# Fitting a nanobody to a mannanase CBM6 domain

How does a binder grip a surface where aromatic rings lie beside charged side chains? Covering the rings is usually favorable, but taking water away from a charge has a cost unless a suitable partner replaces it. That is the problem posed by this site on the CBM6 domain of mannan endo-1,4-beta-mannosidase from *Thermothelomyces thermophilus*.

Target sequence: TTYEAEDAILSGTTVDTAQEGYTGSGYVTGFDEASDKITFEVESEATKLYDLSIRIAAIYGDKHTTVVLNGGASSDVSFPAGDTWVDVPAGQVLLNEGANTIEIVSNWGWYLVDSITLT

The binder is a 120-residue nanobody (VHH) that initially has no reliably predicted position on the target.

Starting sequence: ELQLVESGGGLVQAGGSLTVSCAASGDTFGIRIMGWSRQAPGKERELVAEIFKGGSTFYADTVKGRFTISRDNAKNTLYLQMNSLKPEDTAMYYCAAVRLTYSGTYELHWGQGTQVTVSG

In silico complex, binder last:
């Protein structure tokens, strides 16, 4: 299941369309303060592990973000530099049955986030 | 329009120090992030250091402890102090700025670069 970043809850971040190749109506950027983030609200039919991937463009150099699950467990995810959109494996996340949150939080840098995918 | 002009590059011996500068002029309103990238011959451009408007700084692992980024807001000037230089630091050093425009979009601006050559 794919969740578009521009449809998520945005804190200090913004939707932009200047970099071509995004899906949906835009992508999210504006990670220019430490508190800036995207919060995805995701549903699961059961408590189980999902493979998380993040579709990004890091056009300003190698970057990384902090991924926070349900306001608790966090991990760093590296975004490789490039002038195009790539899907980055972000490890496994244990989702609870029902509602969950996955946050992409500003860490090292300004990067563009299109979507996340849980499989 | 925003203009970024680098200066201060040159030839330096391994183990030496050098400071490069970037003067920002024109449409400097809305600058949120400034940074330094470098490109060696035959390699892709890599981010070296950046500084957010709020003062937070970040560095590539290859330069941590040796390089210091700083910003003089009164002069609209970005600096990179490079110490303990190594031949592998040889590159064209580019200033970059990310600005938020009046229309609410972000723009990435690059300078033309200043060459740093470390002989060893």
């Amino acid at each position: 299941t794919t969740y578009e970043a521009e449809d998520a809850i945005l804190s200090g971040t913004t939707v932009d369309t200047a970099q071509e190749g995004y899906t949906g109506s835009g992508y999210v950027t504006g990670f220019d303060e430490a508190s800036d983030k995207i919060t995805f609200e995701v549903e699961s039919e059961a408590t189980k592990l999902y493979d998380l991937s993040i579709r990004i463009a890091a056009i300003y150099g190698d970057k990384h973000t902090t991924v926070v699950l349900n306001g608790g467990a966090s991990s760093d995810v590296s975004f490789p530099a490039g002038d195009t959109w790539v899907d980055v494996p972000a490890g496994q996340v244990l989702l609870n049955e029902g509602a969950n949150t996955i946050e992409i939080v500003s860490n090292w840098g300004w990067y563009l986030v299109d979507s996340i995918t849980l499989t | 329009e925003l203009q970024l002009v680098e200066s201060g590059g040159g030839l330096v011996q391994a183990g030496g120090s050098l400071t490069v500068s970037c003067a920002a002029s024109g449409d400097t309103f809305g600058i949120r992030i400034m940074g330094w990238s470098r490109q060696a011959p035959g390699k892709e451009r890599e981010l070296v250091a950046e500084i957010f408007k709020g003062g937070s700084t970040f560095y590539a692992d290859t330069v941590k402890g040796r390089f210091t980024i700083s910003r003089d807001n009164a002069k609209n000037t970005l600096y990179l102090q490079m110490n303990s230089l190594k031949p592998e630091d040889t590159a064209m050093y580019y200033c970059a700025a990310v600005r938020l425009t009046y229309s609410g979009t972000y723009e990435l601006h690059w300078g033309q670069g200043t060459q740093v050559t470390v002989s060893g």

All structures and outcomes here come from computing and comparing predicted interfaces, not from measurement. Residues are numbered sequentially along each chain, without an antibody numbering scheme.

## Variant 1: T105→H

Does T105→H, in the binder's CDR3 loop, improve or worsen predicted binding?

Result: It improves it greatly.

The nanobody now takes a defined pose, with H105 resting against target D16 and hydrogen bonding to it. Histidine's ring can donate a hydrogen bond to a carboxylate, though that bond alone may not explain the gain. This becomes the best design so far.

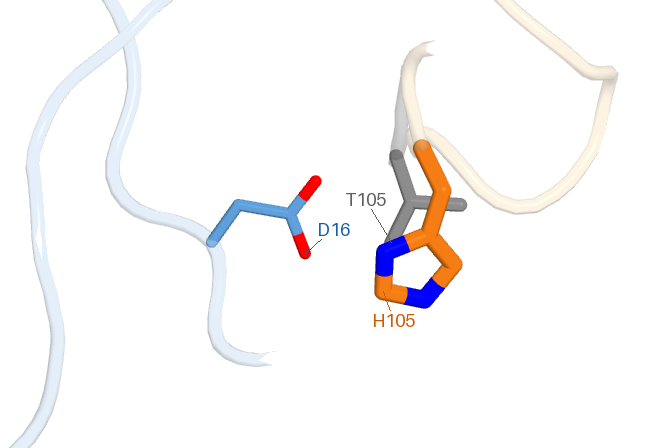
T105→H beside target D16, with the old side chain in gray, the new one in orange and the target in blue. Here and below, any dashes link polar atoms that lie close in one sampled model; some don't hold up in repeat predictions, and the text doesn't count them.

## Variant 2: A96→Y

Before A96→Y in CDR3 goes on an order sheet, is it expected to hurt binding?

Result: Yes, predicted binding suffers badly.

A96 sits against target Y60, whereas the tyrosine only grazes target K63. Binder L47 and V98 also lose Y60, and binder E50 stops packing against target W108. The ring probably needs more room than this spot offers, so alanine stays.

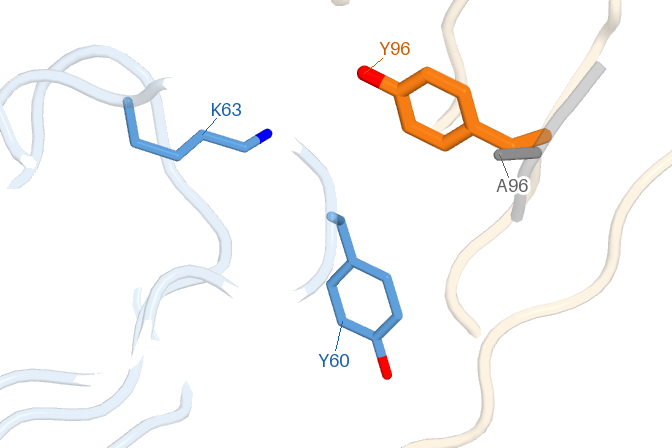
A96→Y with target Y60 and K63.

## Variant 3: R32→K

With R32→K in CDR1, would the nanobody lose its grip?

Result: No, its modelled grip stays about the same.

R32 lies against target D32 and forms salt bridges with D32 and E33. Lysine keeps the packing without the bridges, while binder L47 and Y106 shift their contacts. A positive charge near this acidic pair may be enough. With nothing gained, R32 remains.

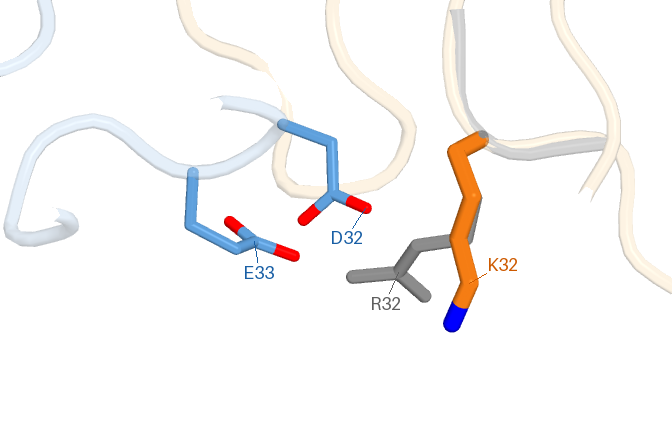
R32→K with target D32 and E33.

## Variant 4: G35→W

Is G35→W in CDR1 predicted to be affinity-enhancing, affinity-reducing or neutral?

Result: Strongly affinity-reducing, by prediction.

G35 hydrogen bonds to target Y60 through its backbone. With tryptophan there, the binder no longer has a dependable pose. Glycine lets a backbone approach closely, and the largest side chain plausibly obstructs that fit. G35 is kept.

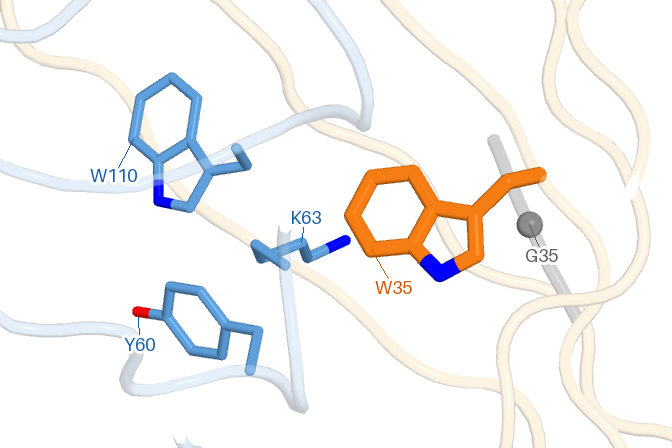
G35→W with target Y60, K63 and W110.

## Variant 5: F58→I

Does F58→I in CDR2 lose or gain affinity relative to the best design so far?

Result: It probably loses predicted affinity.

F58 covers target N107 and W108, while isoleucine reaches only W108. Binder Y106 and L108 pick up contacts elsewhere, apparently without compensating. A flat ring may span this patch better than a branched chain, and F58 stays.

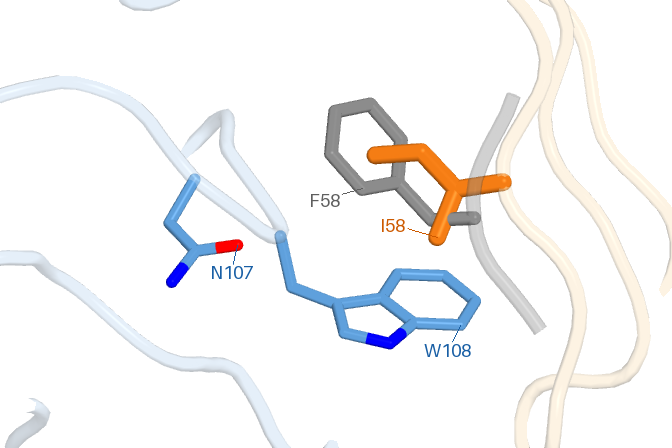
F58→I with target N107 and W108.

## Variant 6: H105→N

Does H105→N in CDR3 make modelled binding better or worse?

Result: Neither; it looks neutral.

Asparagine gives up histidine's hold on target D16 and finds no lasting partner. Next door, binder Y106 trades packing against target T14 and D32 for T29. The hydrogen bond from position 105 therefore seems dispensable, and the contacts do not explain why asparagine serves so much better than threonine. H105 carries forward.

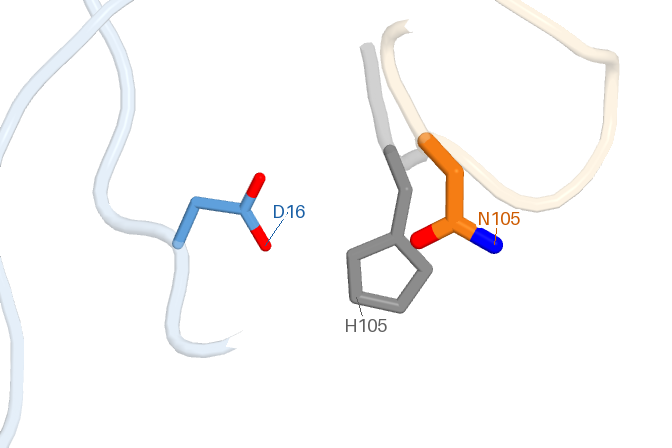
H105→N with target D16.

## Variant 7: R32→N

Would R32→N in CDR1 hurt binding?

Result: Yes, computed binding falls sharply.

Asparagine still touches target D32 and hydrogen bonds to it, but the salt bridges vanish. Despite some new contacts elsewhere, binder I33, E50 and V98 lose their packing against target D32, W108 and Y60, respectively. Since lysine is tolerated without the bridges, the likely need is positive charge, length or both. R32 stays.

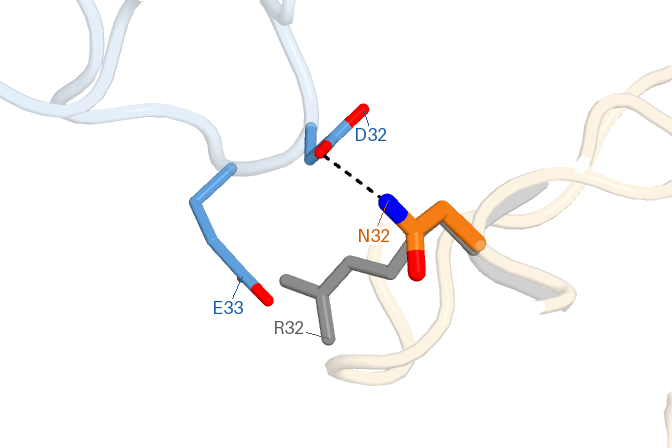
R32→N with target D32 and E33.

## Variant 8: S56→N

If the S56→N change were made in CDR2, would the grip weaken?

Result: No, it is predicted to tighten.

Serine and asparagine both merely brush target A34, so the local contacts do not explain the gain. Binder L108 newly meets target I59, but it also does so with F58→I, which brings no benefit. N56 joins H105 in the best design so far.

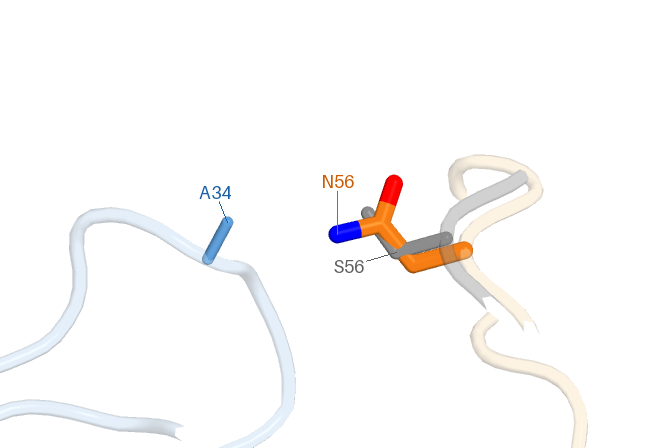
S56→N with target A34.

## Variant 9: H105→F

How should H105→F in CDR3 be classed: affinity-enhancing, affinity-reducing or neutral?

Result: It is computed to be heavily affinity-reducing.

Phenylalanine cannot hydrogen bond to target D16 and hardly reaches it. Packing shifts elsewhere too, with binder I33 moving from target D32 to Y60, and binder E50 losing Y60. As asparagine is tolerated, the trouble is probably a bulky nonpolar ring beside an acid, more than the missing bond. H105 is retained.

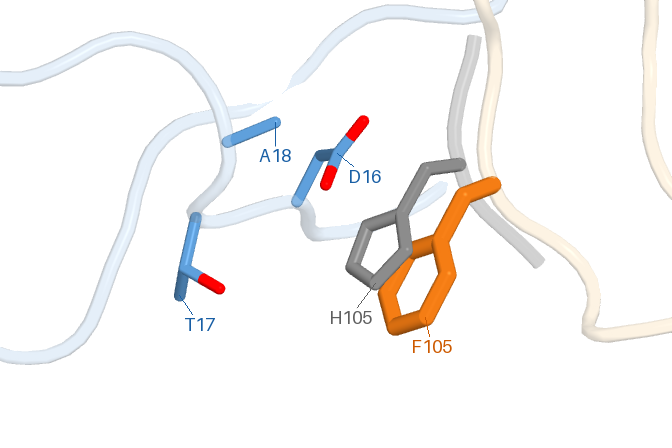
H105→F with target D16, T17 and A18.

## Variant 10: E50→I

Does E50→I in CDR2 improve or worsen binding?

Result: It worsens predicted binding severely.

E50 forms a salt bridge with target K63, hydrogen bonds to target W108 and lies against both W108 and Y60. Isoleucine can supply neither polar interaction, which may be why no convincing pose remains. E50 stays.

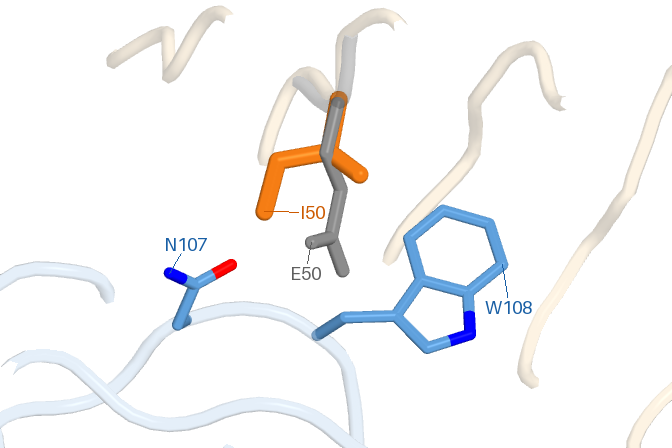
E50→I with target N107 and W108, the old binder laid onto the new pose.

## Variant 11: F52→W

Before ordering F52→W in CDR2, should we expect it to harm binding?

Result: No, it is predicted to help.

Both rings rest on target D32, E33 and G109, and the broader indole may cover them more fully. Binder L108 also gains contact with target W110. The best design so far now carries W52 along with N56 and H105.

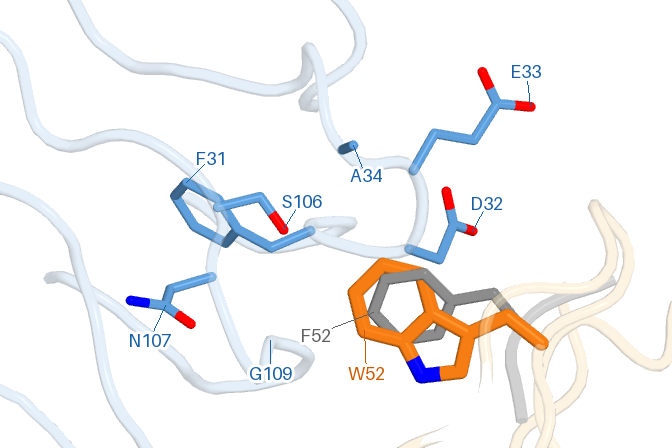
F52→W with nearby target residues, including D32, E33 and G109.

## Variant 12: V98→F

Would V98→F in CDR3 cost the nanobody some grip?

Result: Yes, its modelled grip loosens a great deal.

Phenylalanine touches target Y60 and W110, just as valine does. The losses lie elsewhere: binder G35's hydrogen bond to Y60, binder L47's contact with that ring, and binder R32's packing against target D32. The extra bulk seems to wedge the surfaces apart, so V98 remains.

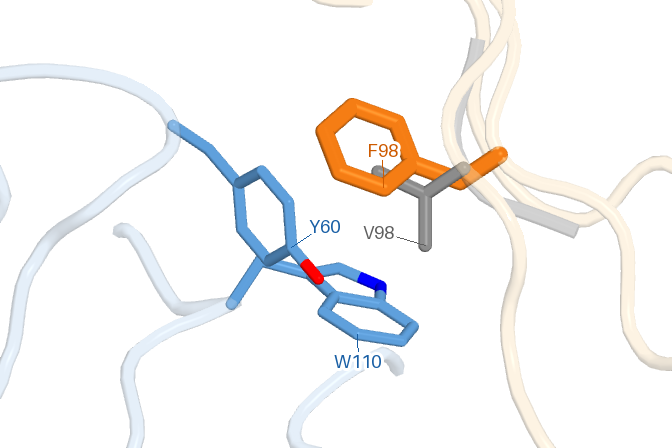
V98→F with target Y60 and W110.

## Variant 13: E50→I

With W52 now nearby in CDR2, is E50→I affinity-enhancing, affinity-reducing or neutral?

Result: Again, it is predicted to be strongly affinity-reducing.

Removing glutamate's links to target K63 and W108 once more leaves the binder without a reliable pose. The larger ring at position 52 apparently cannot make up for them, and E50 is kept.

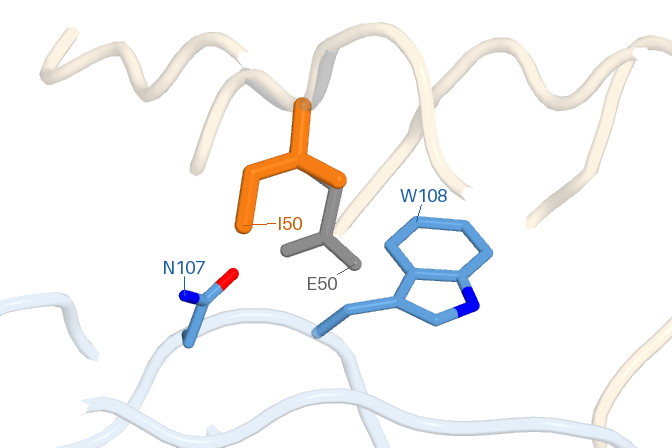
E50→I with target N107 and W108, the old binder superimposed on the new pose.

## Variant 14: Y106→M

Against the best design so far, does Y106→M in CDR3 gain or lose affinity?

Result: It loses predicted affinity.

Y106 spreads across target T14, T29, G30 and W110, and hydrogen bonds to target D32 and, through its backbone, D16. Methionine keeps only the W110 contact. A flexible chain with no hydroxyl seems a poor substitute for that ring, so Y106 stays.

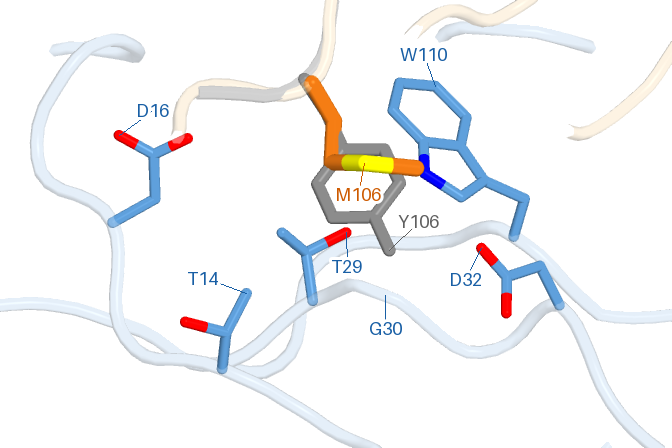
Y106→M with target T14, D16, T29, G30, D32 and W110.

## Variant 15: W52→S

Is binding improved or worsened by W52→S in CDR2?

Result: It is predicted to be far worse.

Serine hydrogen bonds to target E33 but gives up the packing against D32, E33 and G109. Binder R32 loses its salt bridge to E33, and binder E50 its hydrogen bond to target W108. New hydrogen bonds elsewhere apparently cannot replace a broad aromatic face. W52 is retained.

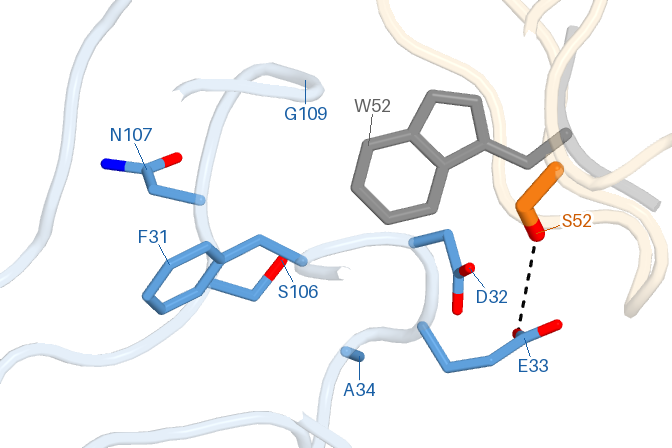
W52→S with nearby target residues, including D32, E33 and G109.

## What this target wants from a binder

The best design overall combines T105→H, S56→N and F52→W. It has a confidently modelled interface and is predicted to bind far better than the start.

Final sequence: ELQLVESGGGLVQAGGSLTVSCAASGDTFGIRIMGWSRQAPGKERELVAEIWKGGNTFYADTVKGRFTISRDNAKNTLYLQMNSLKPEDTAMYYCAAVRLTYSGHYELHWGQGTQVTVSG

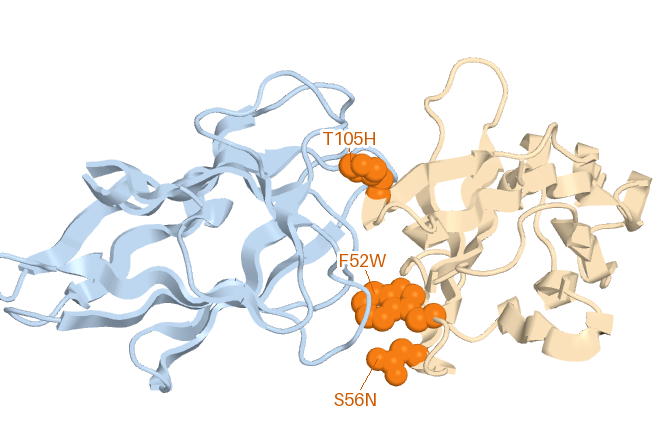
The final complex, with the target in pale blue, the binder in pale orange and side chains that differ from the start as orange spheres.

The predictions favor a close fit around target Y60, with compact residues at binder G35, A96 and V98. Binder L47, L108 and W110 also touch that ring, though they are not varied here.

Aromatic side chains are favored at other binder positions: tryptophan over phenylalanine at 52, tyrosine at 106 and probably phenylalanine at 58. Charges are best matched, with glutamate at 50 facing target K63, and arginine or lysine at 32 near target D32 and E33. Histidine or asparagine suits binder position 105, and asparagine beats serine at 56, for reasons the contacts leave open.

The predictions argue against bulky rings at binder positions 35, 96 and 98, threonine or phenylalanine at 105, giving up the rings at 52 and 106, and removing the charge at 32 or 50.